User: A loop glycine, with no side chain to shield its backbone, sits in the site on my target, a YdaS family helix-turn-helix protein from Sutterella. How does my nanobody meet it?

Target: MTTTTSKQDFITSVVREFGENAGSRGNGESALAKACGVSRITVRNWKKKNSVSAAYADKVAELTGVPAYRLNAEQRLGVEAVASKLGLV

Starting nanobody: QVQLVESGGALVQPGGSLRLSCAASGFTVSLSNVRWYRQAPGKEREWVAGMPKSSKFKSYEDSVKGRFTISRDDARNTVYLQMNSLKPEDTAVYYCNVHTKGSYWGQGTQVTVSS

Co-folded model of the target and the binder:
Amino acid sequence: MTTTTSKQDFITSVVREFGENAGSRGNGESALAKACGVSRITVRNWKKKNSVSAAYADKVAELTGVPAYRLNAEQRLGVEAVASKLGLV
Amino acid sequence: QVQLVESGGALVQPGGSLRLSCAASGFTVSLSNVRWYRQAPGKEREWVAGMPKSSKFKSYEDSVKGRFTISRDDARNTVYLQMNSLKPEDTAVYYCNVHTKGSYWGQGTQVTVSS
């Protein structure tokens, strides 16, 4: 791991590592924003919430190889709840 | 038909190394998101590592960073997980997962880290 952020901030590390892989300097916000077609501010908000918004979780999963449930907090909570009831997920 | 066959699971001592393989047929690994998951006894299956389609980017769960390396060999249509500095906490069945049009799983390979 080459990130300078807290190890507890998973989304921050994903964004930084994505930017490093793309050859970008800095924190990776611009690189991921460009790849997703969103503003840099949108990516910054994902980092602050430690969650990619539901609308982009699948897209970020395609770009990073991180499954959507690890990226979006609502999916993570929904997977945990539904897994105990139905076995879907 | 899509098939994924994992191999390489074994019993090893703490600090040891293993390389898991996931041989794929019926689709092209380089055009797919590939992932490794693991499931320890009594626990939910959890994501370990991933590579997006057509990319050299590699992502890891925090508990394995620096110890595990995911890779793929396009010529052999195979995904690997190199596991170094193994700990008892890494004991689990390891599953290869491929996501393209659908999500496909292998049968799993058992890794046991114990003295």

Reply: Every structure and binding change discussed here is predicted by computation, and none is measured in a laboratory. Numbering runs sequentially along each chain, without an antibody scheme.

That glycine is target G65. Binder R35 in CDR1 hydrogen-bonds to its backbone and rests against target P67. In CDR2, P52 covers target L63, T64 and G65, F57 lies against target E17, F18, N21 and T64, and S59 hydrogen-bonds to the T64 backbone.

From the binder's framework, W47 contacts target F10, V66 and P67 and makes a backbone hydrogen bond to target Y69, which binder Y37 also touches. Binder E61 and K65 form salt bridges with target R70 and E17, respectively. This design is the baseline until a mutant beats it.

User: What does F57Y do, adding a hydroxyl to the ring beside target F18?

Reply: Computed binding goes down. Tyrosine touches the same target residues, so the contacts don't explain the loss. Its hydroxyl may be costly to bury without a partner.

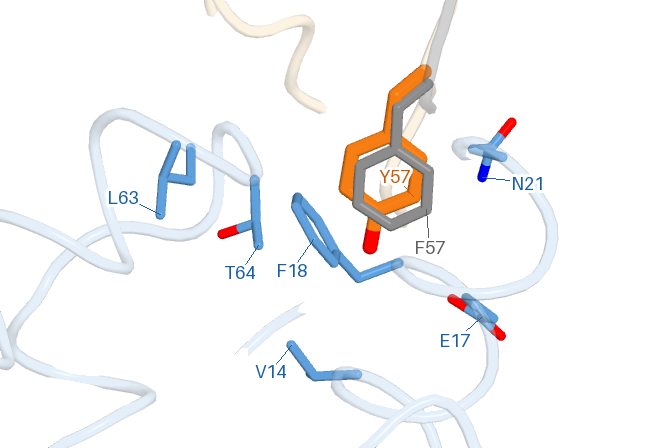
F57Y near target E17, F18, N21 and T64, with the old side chain gray, the new one orange and target residues blue. These views use one predicted model apiece and draw its polar contacts as dashes; the discussion ignores those that don't recur across predictions.

User: And R35S/S59N, where the old residues bond to the target backbone at G65 and T64?

Reply: This pair sends computed binding down. The pose shifts, and S35 has no lasting contact, while N59 keeps the T64 bond and adds contact with target V66. Losing arginine's reach is a plausible cause, but the swaps aren't separated.

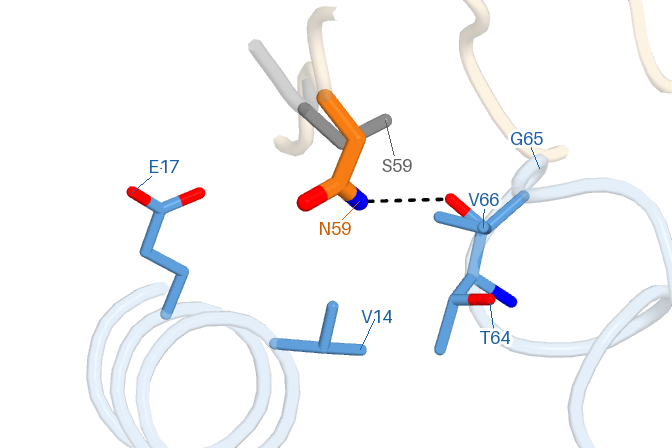
S59N beside target T64, G65 and V66.

User: What about R35V alone, replacing the arginine that meets target G65 and P67?

Reply: Computed binding goes down sharply, and no reliable pose emerges. A short, branched valine probably cannot span the gap to the loop, and its side chain cannot donate a hydrogen bond.

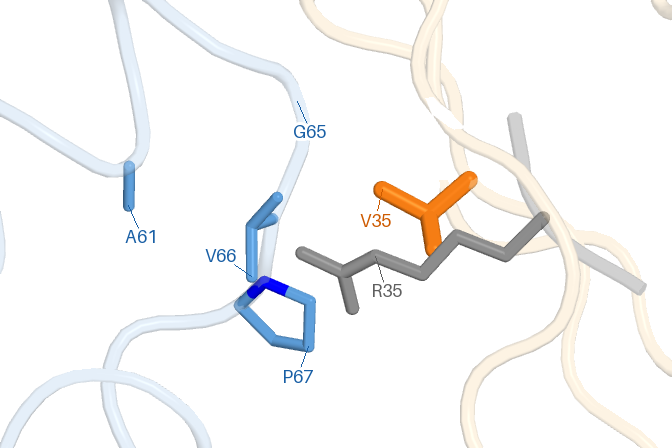
R35V with target A61, G65, V66 and P67.

User: F57W/S59G changes both the ring against target F18 and the serine bonded to target T64. What happens?

Reply: Computed binding goes a long way down. The binder's placement is too uncertain to assign contacts. A larger ring could crowd the site, while glycine removes a hydroxyl and loosens the backbone, so either swap may contribute.

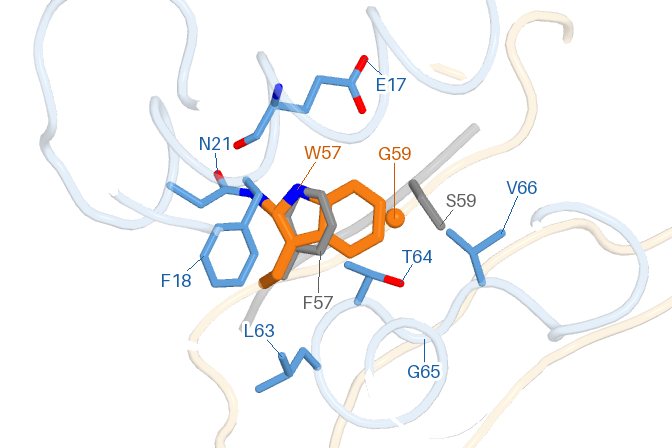
F57W/S59G near target E17, F18, N21 and T64.

User: In K56T/G102T, the lysine only grazes target N21, and the CDR3 glycine has no regular partner. How does it fare?

Reply: Computed binding goes up, and both swaps enter the baseline. T56 still grazes N21, T102 finds no regular partner, and binder R35 even loses its bond to target G65. The contacts don't account for the gain. Threonine might restrain the binder's loops, but neither swap can be credited alone.

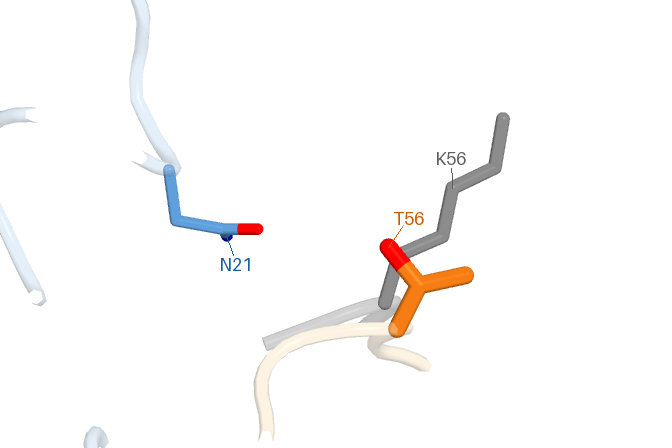
K56T next to target N21.

User: What follows from K53A, at a CDR2 lysine with no persistent target contact?

Reply: Computed binding stays about level, so the baseline keeps K53. Alanine doesn't engage the target either. Elsewhere, the baseline's salt bridge between binder E44 and target K85 disappears at little apparent cost.

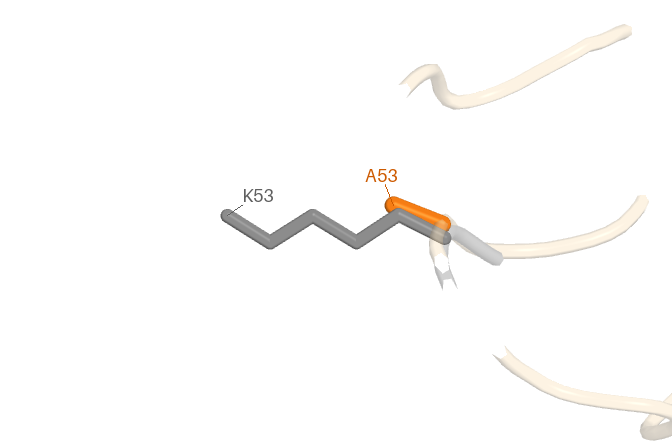
K53A, with no target residue close enough to draw.

User: Binder N33 in CDR1 brushes target A61 and E62. What does N33T do?

Reply: It takes computed binding up, and the baseline becomes N33T/K56T/G102T. T33 lightly touches target G65, and binder R35 regains its bond to that backbone, although binder E44 loses its bridge to target K85. The compact threonine may help the nearby arginine settle against the loop.

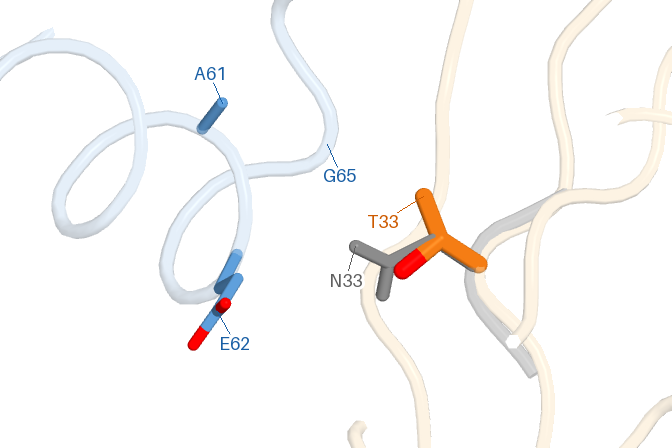
N33T near target A61, E62 and G65.

User: And H99Y, at a CDR3 histidine that holds no steady contact?

Reply: Computed binding is essentially unchanged, and H99 stays. Tyrosine finds no partner either, which suggests that this position contributes little to the interface.

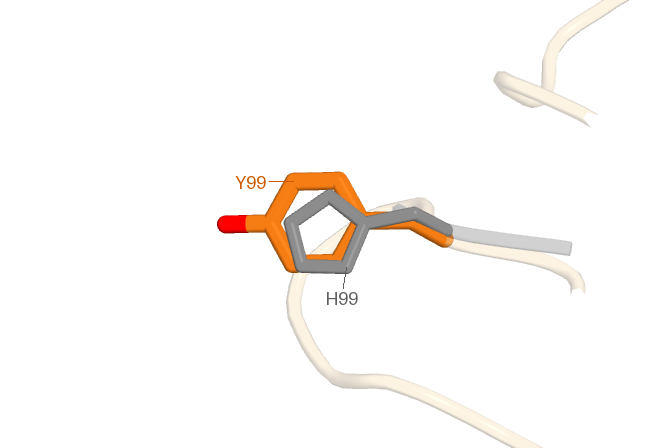
H99Y, with no target residue in drawing range.

User: Binder K53 still has no stable partner. How does K53A behave on this baseline?

Reply: Again computed binding hardly moves, and the swap isn't kept. A53 stays off the target, while binder P52 loses contact with target G65. The lysine's charge seems to matter little in either background.

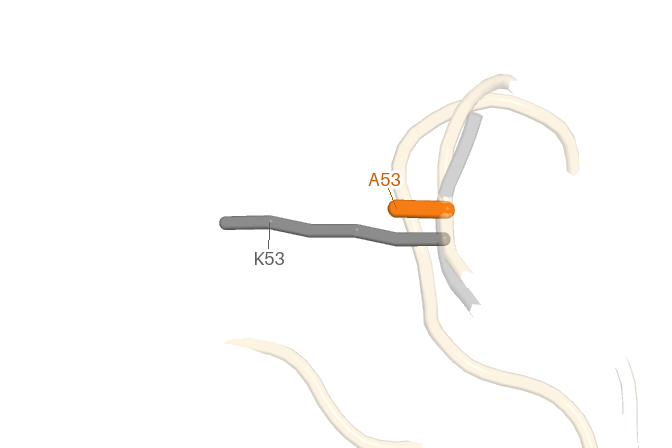
K53A on the binder, with no target residue near enough to show.

User: What about S54N next door, where the serine also lacks a regular contact?

Reply: Computed binding holds about even, leaving the baseline as it is. Asparagine gains no lasting contact, so both polar side chains probably face mostly water.

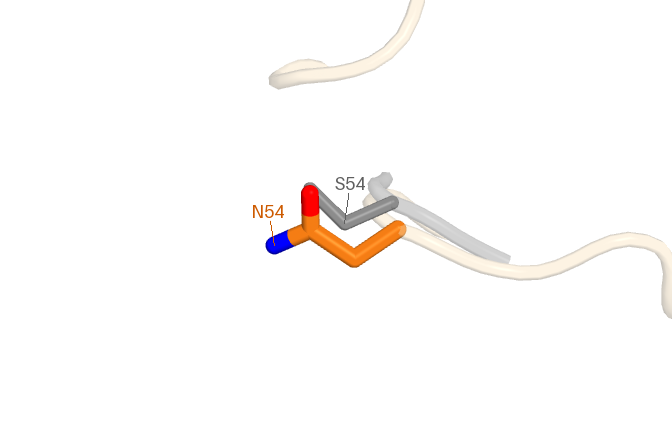
S54N, with the target too distant to draw.

User: R35Y puts a ring where arginine bonds to target G65 and leans on P67. What is the result?

Reply: Computed binding goes down. Y35 lies against both residues but lacks the hydrogen bond, and binder W47 gains packing against target Y69. The ring seems to replace some of arginine's surface without supplying its flexible, charged tip.

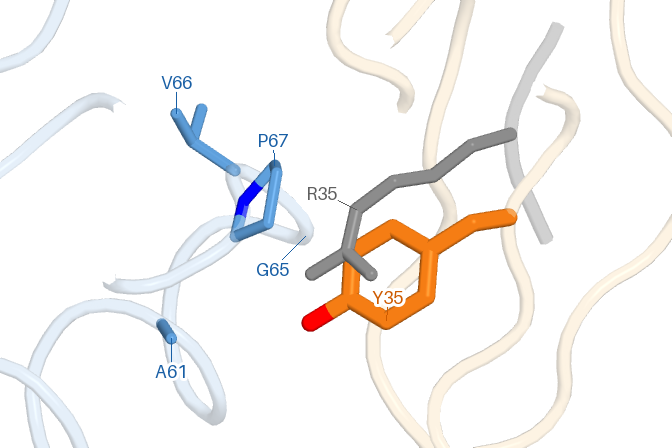
R35Y beside target G65 and P67.

User: And P52V, at the proline covering target L63, T64 and G65?

Reply: With valine, computed binding goes down. Only the T64 contact remains. Proline's compact ring probably fits this helix end better, and its rigidity may also hold CDR2 in shape.

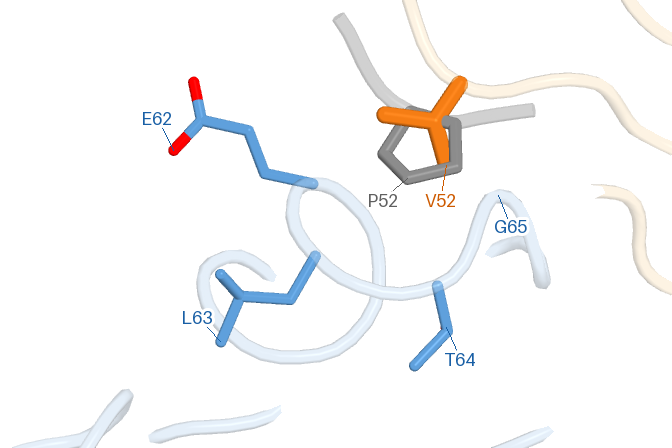
P52V with target L63, T64 and G65.

User: How about R35K/F57N, changing the arginine on target G65 and P67 and the ring on target E17, F18, N21 and T64?

Reply: Computed binding goes down steeply. In a shifted pose, K35 retains only P67, N57 retains only N21, and binder W47 loses the contact it has with target R70 in the baseline. Positive charge alone doesn't preserve the backbone bond here, and asparagine offers much less nonpolar surface. Both changes could matter.

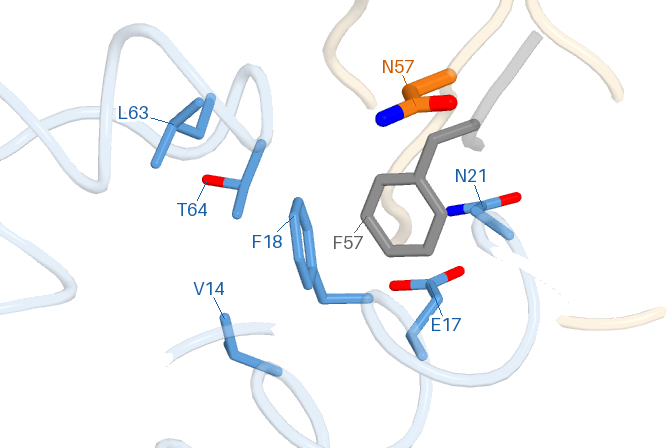
F57N near target E17, F18, N21 and T64.

User: T56S/F57W alters the threonine skimming target N21 and the ring beside target F18. Which way does it go?

Reply: Down, and by a wide margin in computed binding. S56 has no consistent contact, and W57 keeps target E17, N21 and T64 but loses F18. Both mutants containing W57 fare badly, hinting that the larger ring fits poorly, though each carries another swap.

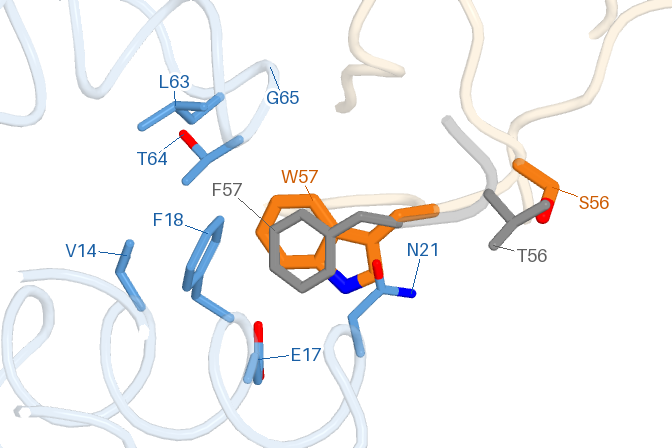
T56S/F57W with target E17, F18, N21 and T64.

User: In CDR2, G50 lightly touches target T64 and G65, and M51 just reaches G65. What does G50E/M51A do?

Reply: It drives computed binding far down, with no dependable pose. Glutamate may force bulk and charge into a tight space, while alanine may remove support for CDR2. This mutant cannot distinguish the two.

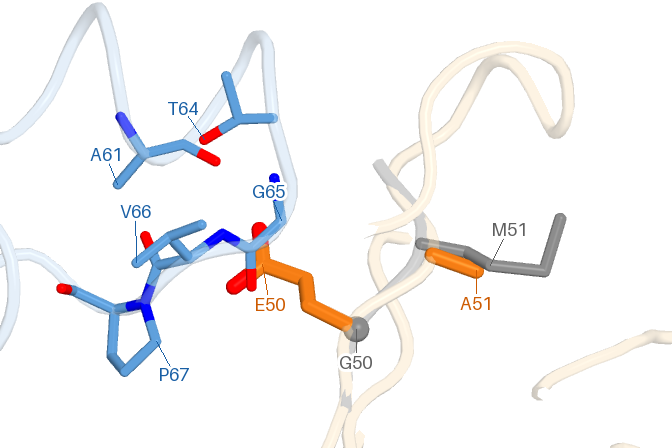
G50E/M51A laid onto the baseline's pose, near target T64, G65 and V66.

User: What if S59R replaces the serine bonded to the backbone of target T64?

Reply: Computed binding goes down heavily, despite new contacts. R59 touches target V14, E17 and V66 and forms a salt bridge with E17, and binder R35 gains a bond to the backbone of target A61. However, the T64 bond is gone, binder F57 loses target F18, and binder W47 loses target R70. The long side chain probably disturbs its neighbors more than a salt bridge can repay.

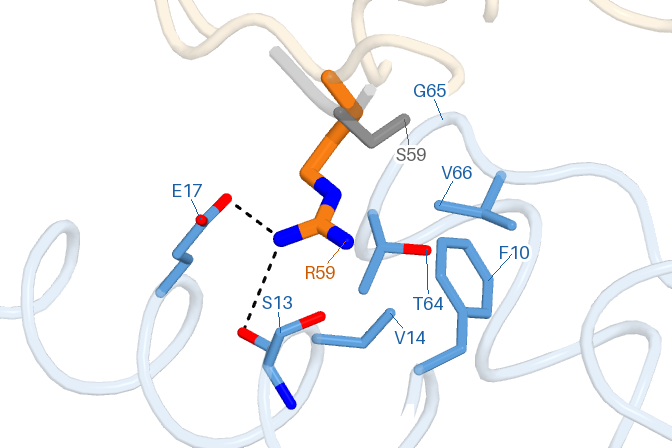
S59R among target V14, E17, T64 and V66.

User: And T33Y/R35E, where threonine brushes target G65 and arginine bonds to it?

Reply: Computed binding goes down a great deal, and the binder cannot be placed with confidence. Glutamate's negative charge would be unwelcome near backbone carbonyl oxygens, and tyrosine might crowd the loop. Their separate effects are unknown.

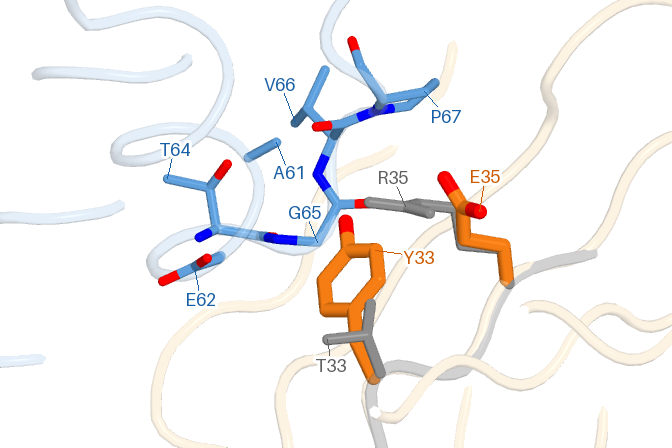
T33Y/R35E laid onto the baseline's pose, near target A61, E62, G65 and P67.

User: What does G50L do, at the glycine just touching target T64 and G65?

Reply: Computed binding goes sharply down, leaving no trustworthy pose. Leucine is uncharged and is the only swap, so size is the simplest explanation shared with the G50E mutant. The target loop probably approaches too closely to admit a large side chain.

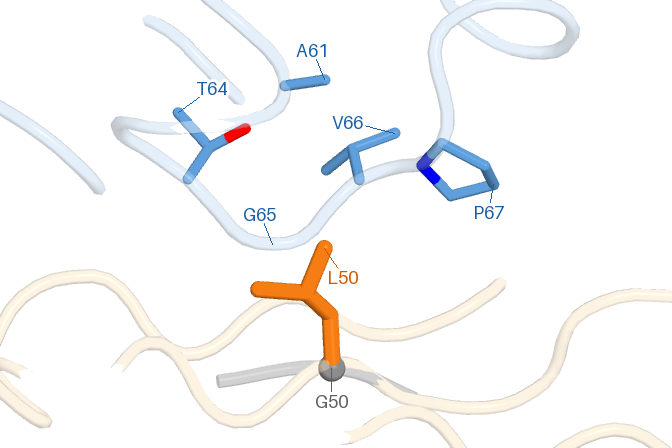
G50L laid onto the baseline's pose, beside target T64, G65 and V66.

User: Which design comes out best overall?

Reply: The one carrying N33T/K56T/G102T. Its computed binding is far above that of the starting nanobody, with moderate confidence in the predicted interface.

Its sequence: QVQLVESGGALVQPGGSLRLSCAASGFTVSLSTVRWYRQAPGKEREWVAGMPKSSTFKSYEDSVKGRFTISRDDARNTVYLQMNSLKPEDTAVYYCNVHTKTSYWGQGTQVTVSS

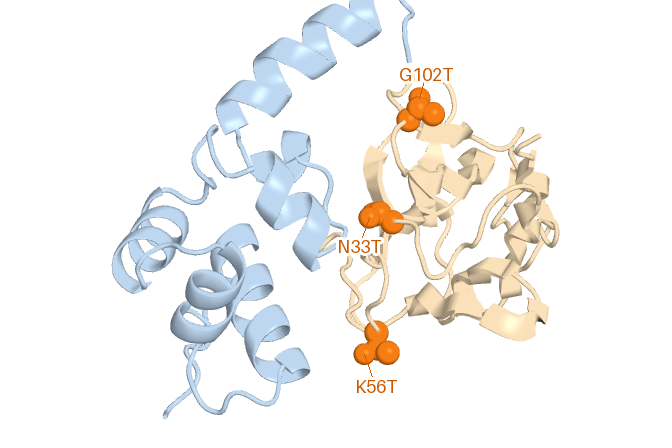
The whole final complex, with the target pale blue, the binder pale orange and side chains that differ from the start as orange spheres.

User: So what does this target want from a binder?

Reply: The predictions favor a close fit around the target's T64 to P67 stretch. On the binder, that means a long hydrogen-bond donor, arginine, at 35, a small one, serine, at 59, a compact proline at 52 and glycine at 50. Phenylalanine at 57 suits the surface around target F18 better than the alternatives tried. Framework Y37 and W47 supply aromatic packing, and E61 and K65 supply salt bridges, though no swap tests them.

The predicted gains come from threonines outside this core, at binder position 33 and at 56 and 102 together, while the swaps at 53, 54 and 99 make little difference. The predictions argue against replacing R35, P52 or F57 and against bulky side chains at 50 or 59, even when a swap adds contacts.